# Tuning a nanobody against an anti-sigma factor antagonist

The surface this nanobody covers is mostly one helix and the loop after it, on an anti-sigma factor antagonist from a Rhodothermaceae bacterium. It mixes acidic side chains, small hydrophobic patches and exposed backbone. Every structure and binding outcome here is a computer prediction rather than a measurement.

Target: MSLNITWEFEDGIRVALLNGRVDSRNALLFKETVVGELEGDDRALILDFVSLDYISSAGLRVVLELAKLYSAPRQFLICGLSSAVQEVFEISGFTQIIKIYKTLEQARDSL

Starting nanobody: DVQLQASGGGSVQAGGSLRLSCVASQNIELILVMGWYRQVPGSQRERVALISKSLIKYAGSVEGRFTISRDNAKNSIYLQMNNLKPEDSAVYYCRAASDGIYWGQGTQVTVSS

The two are predicted to dock like this:
Amino acid sequence: MSLNITWEFEDGIRVALLNGRVDSRNALLFKETVVGELEGDDRALILDFVSLDYISSAGLRVVLELAKLYSAPRQFLICGLSSAVQEVFEISGFTQIIKIYKTLEQARDSL
Amino acid sequence: DVQLQASGGGSVQAGGSLRLSCVASQNIELILVMGWYRQVPGSQRERVALISKSLIKYAGSVEGRFTISRDNAKNSIYLQMNNLKPEDSAVYYCRAASDGIYWGQGTQVTVSS
């Protein structure tokens, strides 16, 4: 269990700051923790990967499920991917269905 | 689409107890997270308790006094509220998150001093 999530909230934008690792052992807890923080009148959810050292295929599936759950009219955004994780997202076609930004500031500015 | 029916509200004196129930229209084993929220007029809705397969969380103001539980056979979650205080007075709402976020209609809890 080496995932810690801290939260920021401003102007209807909810940010999950991911710290550590997501693997098959904690993927369900990751999903439940994020879903438990969602509010129906939030306009956006941002997952910030800057401090996330690793994400497994189980973790990536959770990200897709969250993107579906937190869909229009709300926005679902990701930022701070490492080059290795970015490459996996691109190969898997995730970049065509999830809005991805280099930095948290860029993600916020898009809203 | 999940429909939620909350019940069990009422009036009690401070120090008393109430048990809220929330029945879901679908199998709650398929619902990722359920919980209780409360709202007083003019204030934002406040999270009281959450329950999932992996997680139980409480607001600090109710910890030790309230207990959330789940009964899969009855498709229900419960909130046992003990040692009630006047500041616990609010409309209590059940929430489910599955393929979306769904709310029940609320049940009034009134605690008199």

Numbering runs sequentially along each chain, not by an antibody scheme. Each variant is built on and compared with the template, meaning the best design so far.

## The CDRs along the helix and loop

Here's the takeaway for K53N, G100V and I101N together: predicted binding deteriorates. In the template, binder Ile101 rests against target Leu38, while Lys53 and Gly100 only graze the target. Losing that hydrophobic contact could matter, but the variant has no reliable pose, and no single mutation can be blamed.

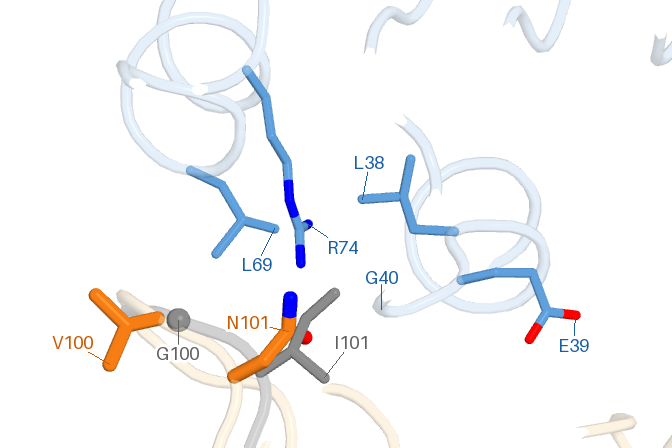
I101N and G100V near target Leu38, Glu39 and Leu69, with old side chains gray, new ones orange and target residues blue. Dashes in these pictures mark polar contacts in a single prediction; the text follows the consensus of the predictions, so the two can differ.

Probably, L32I leaves the binder holding the target more tightly in the model, so it enters the template. Both isomers lie against target Lys31, Glu32 and Val35, but the branch nearer isoleucine's backbone may reseat the neighbours. Binder Val33 picks up target Gly36, binder Ile101 reaches target Glu39, and the binder's Lys53 backbone hydrogen-bonds to target Glu32. Binder Arg95 gives up its bond to target Val35.

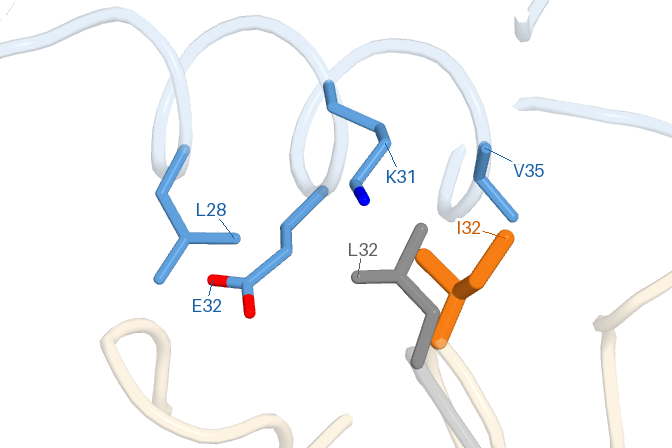
L32I beside target Leu28, Lys31, Glu32 and Val35.

The combined I32Y, L55R and I101V change is predicted to hurt binding badly. It alters the binder's packing against the target helix, including Leu29, and against the loop all at once. Added bulk or charge may be responsible, but there is no dependable pose to check.

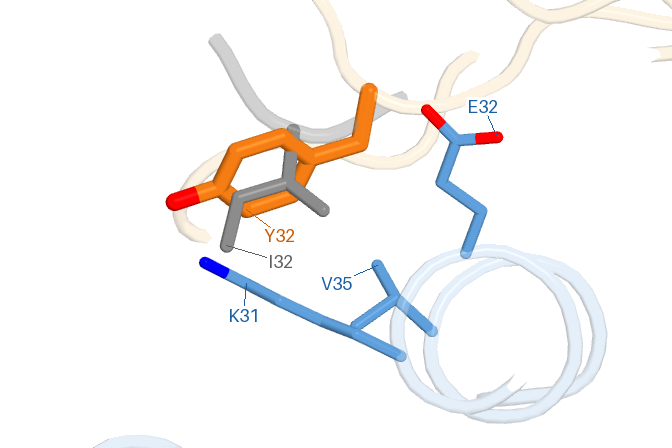
I32Y with target Lys31, Glu32 and Val35.

## Around the target's Glu32 and Glu37

As a result of I32D, S54H and D99A, predicted affinity drops. Binder Asp32 forms a salt bridge with target Lys31 but abandons isoleucine's packing on Glu32 and Val35. Binder His54 keeps serine's hydrogen bonds, Ala99 stays peripheral, and Ile101 comes off the target loop. The new charge pair apparently doesn't repay the lost packing, though the mutations aren't separated.

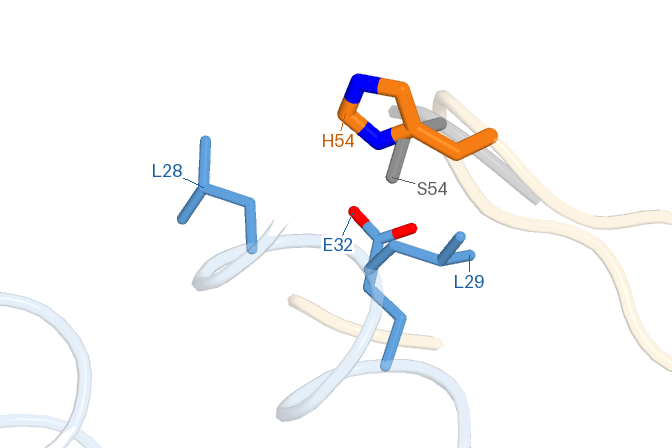
S54H beside target Leu28, Leu29 and Glu32.

If I had to sum up the prediction for V33N in a word, it'd be worse. Binder Val33 sits against target Glu32, Val35 and Gly36, and asparagine trades all that for a hydrogen bond to the Glu32 backbone. This spot seems to prefer a snug nonpolar group.

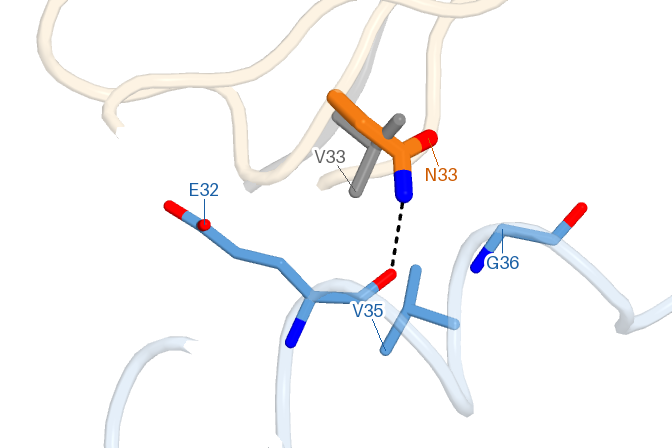
V33N with target Glu32, Val35 and Gly36.

With S54A, computed binding comes out about equal to the template, which keeps serine. Alanine loses the side-chain hydrogen bond to target Glu32, retains the backbone one, and touches target Leu28 and Leu29. The hydroxyl looks dispensable.

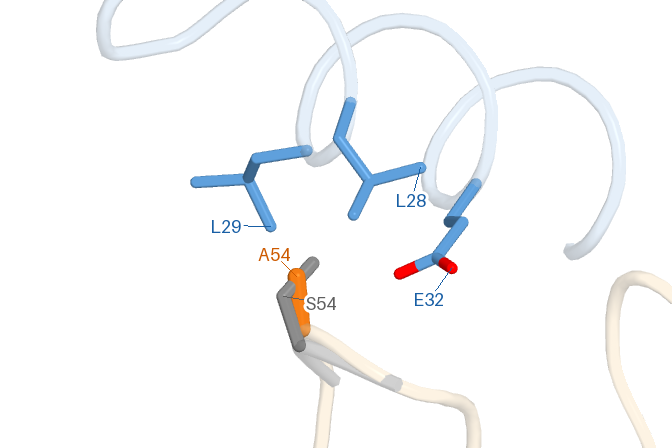
S54A near target Leu28, Leu29 and Glu32.

Here's the takeaway for K57N: modelled binding weakens. Binder Lys57 pairs with target Glu37, whereas the shorter, neutral asparagine finds no lasting partner. Binder Ile32, Arg47 and Ile101 also shed contacts, so the cost may extend beyond the salt bridge.

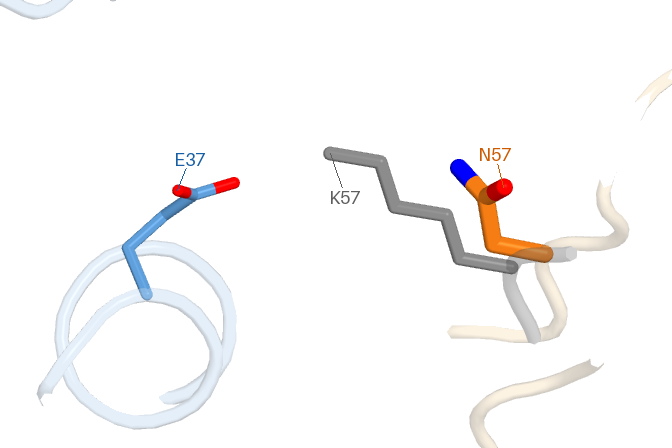
K57N and target Glu37.

## CDR3 and the loop after the helix

R95T probably leaves the binder far less tightly bound, going by the prediction. Binder Arg95 hydrogen-bonds to the backbone of target Leu38, and with threonine no convincing pose emerges. Threonine is presumably too short to span that gap.

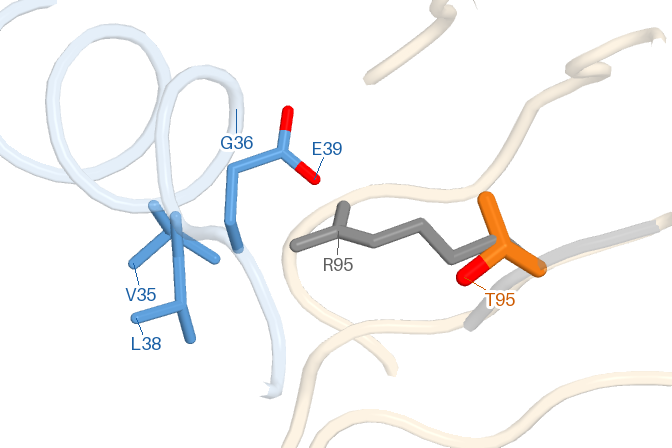
R95T, overlaid on the template's pose, with target Val35, Gly36, Leu38 and Glu39.

The I101V change is neutral for predicted binding and isn't kept. Valine still covers target Leu38 and Glu39 and adds Gly40, so a smaller branched side chain seems adequate. Elsewhere, binder Arg47 and Leu50 lose target Gly36, and the Lys57 salt bridge to target Glu37 disappears, without evident net cost.

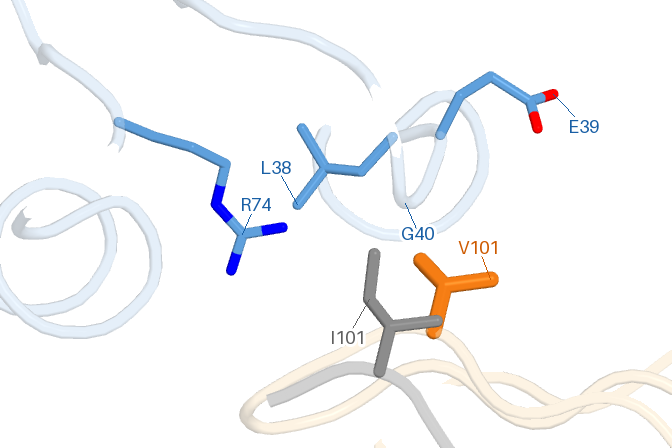
I101V beside target Leu38, Glu39, Gly40 and Arg74.

As a result of I32L, R95K and S98R, some affinity is expected to be lost. Binder Lys95 still reaches the target backbone, at Gly36 and Leu38, while binder Arg98 only skims target Leu69. Contacts that binder Val33 and Lys53 gained with L32I vanish, so the reversion is a plausible culprit, although it isn't isolated here.

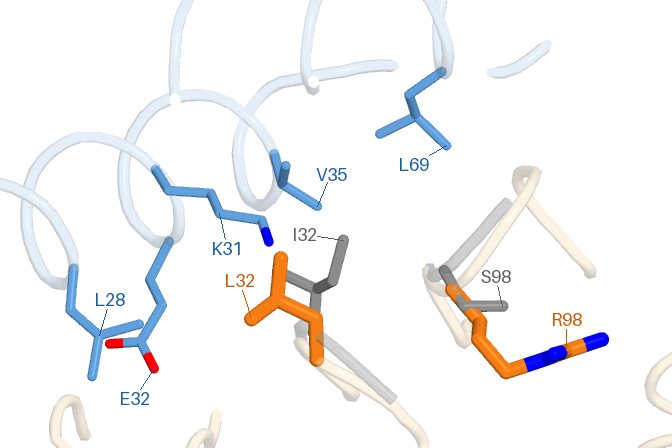
I32L and S98R with target Lys31, Glu32, Val35 and Leu69.

## CDR2 and its neighbours on the helix face

If I had to sum up S52G, it'd be far better in the prediction, and it joins the template. Binder Ser52 hydrogen-bonds to target Glu32, which glycine hardly contacts, and binder Ser54 loses its side-chain bond there too. In exchange, binder Leu55 gains packing and a backbone hydrogen bond with that glutamate, and Ser54 meets target Leu28. My inference is that removing the side chain lets CDR2 settle its backbone around the glutamate.

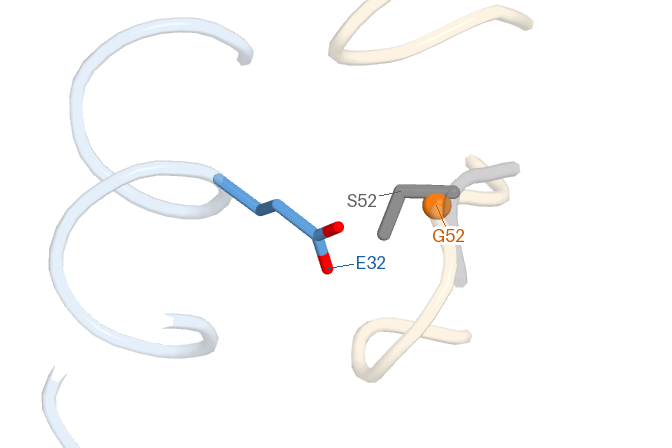
S52G next to target Glu32.

With S54A, I56L and K57N, predicted binding comes out stronger than the template's, and all three carry forward. Binder Ala54 keeps serine's contacts, Leu56 makes no steady ones, and Asn57 forfeits the salt bridge. Meanwhile, binder Arg95 gains a bond to the target's Gly36 backbone, and Ile101 reaches target Gly40. Alone, on the earlier template, S54A is neutral and K57N harmful, so Leu56 or the Gly52 background may matter. The contacts don't settle which.

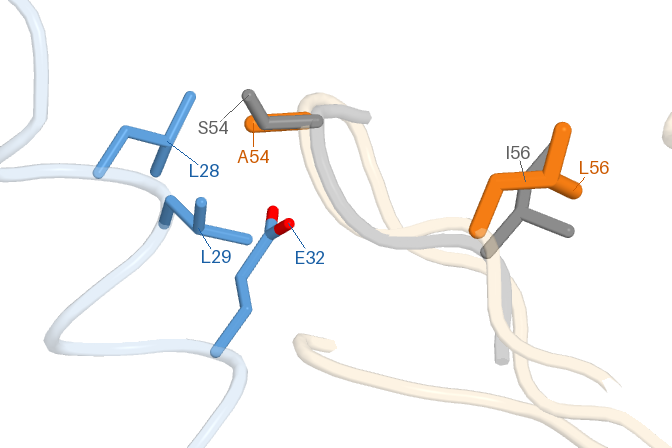
S54A and I56L with target Leu28, Leu29 and Glu32.

Here's the takeaway for L55W: predicted binding deteriorates sharply. Tryptophan keeps leucine's contacts with target Leu29 and Glu32 and adds Thr33 and Gly36, but binder Arg95 loses its bond to Gly36. The large ring may disturb how the binder sits despite touching more of the target.

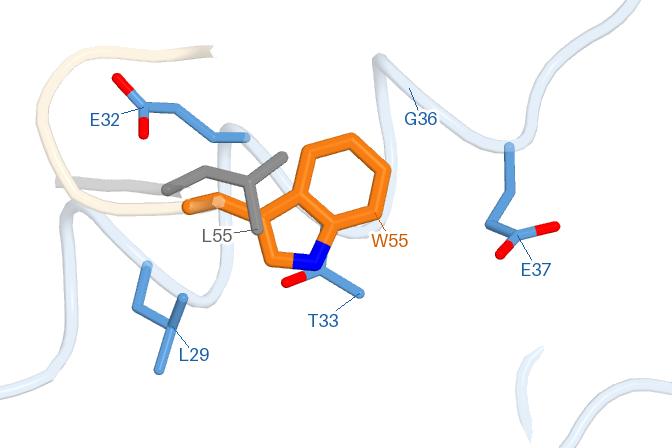
L55W among target Leu29, Glu32, Thr33, Gly36 and Glu37.

Probably, G52N, D99G and I101F together leave a much weaker binder, as modelled, and no trustworthy pose results. Binder Asp99 is marginal to begin with. Asn52 may crowd the CDR2 backbone, or Phe101 may be too large for the target's Leu38 to Gly40 stretch, but both are guesses.

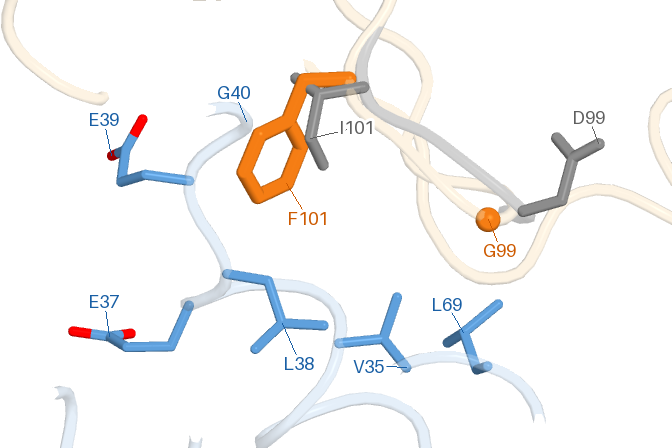
I101F and D99G, overlaid on the template's pose, near target Leu38, Glu39, Gly40 and Leu69.

The L55R change hurts computed binding severely. Arginine adds a salt bridge to target Glu37 and hydrogen bonds to the helix backbone. However, binder Val33 loses target Val35 and Gly36, and binder Arg95 again loses Gly36. As with tryptophan, a larger side chain seems to gain contacts at its neighbours' expense.

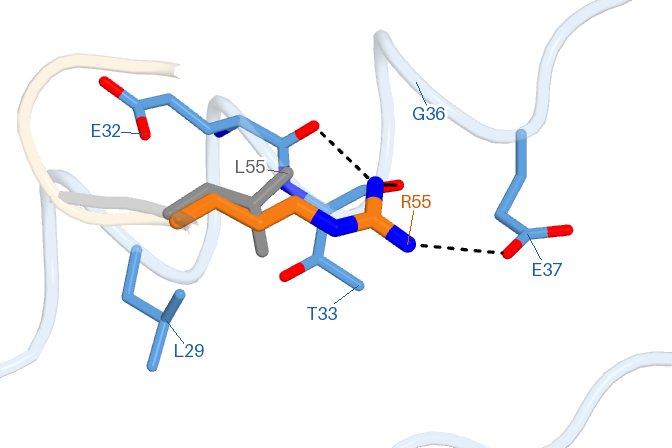
L55R among target Leu29, Glu32, Thr33, Gly36 and Glu37.

As a result of V33I, modelled affinity falls. Isoleucine retains only target Val35, giving up Glu32 and Gly36. Since asparagine also does worse here, the site appears sensitive to shape as well as polarity.

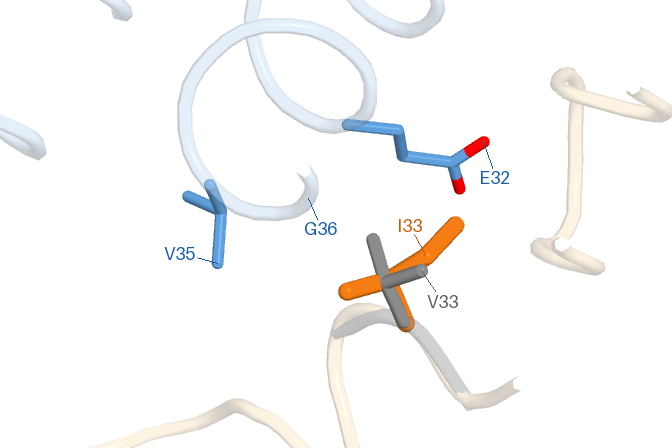
V33I with target Glu32, Val35 and Gly36.

## The interface as a whole

The best design carries L32I, S52G, S54A, I56L and K57N. It is predicted to bind far better than the start, with a confidently modelled interface.

Final nanobody: DVQLQASGGGSVQAGGSLRLSCVASQNIELIIVMGWYRQVPGSQRERVALIGKALLNYAGSVEGRFTISRDNAKNSIYLQMNNLKPEDSAVYYCRAASDGIYWGQGTQVTVSS

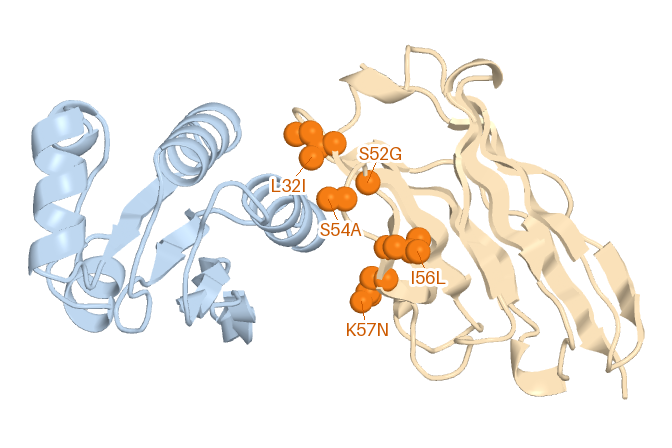
The final complex, with the target pale blue, the binder pale orange and side chains that differ from the start as orange spheres.

Against the target helix, the predictions favor compact, branched hydrophobic residues: isoleucine at binder position 32 and valine at 33. In CDR2 they favor glycine at 52, a small residue at 54 and leucine at 55, with the backbone of residues 53 to 55 hydrogen-bonding to target Glu32.

Toward the loop, they favor a long hydrogen-bond donor, binder Arg95, for the backbone of target Gly36 and Leu38, plus isoleucine or valine at binder position 101. Binder Leu50 covers target Gly36 and binder Arg47 pairs with target Glu37, though neither is varied here.

They argue against shortening binder residue 95, putting tryptophan or arginine at 55, or making 33 larger or polar. Judge any new contact by what it costs the rest of the interface.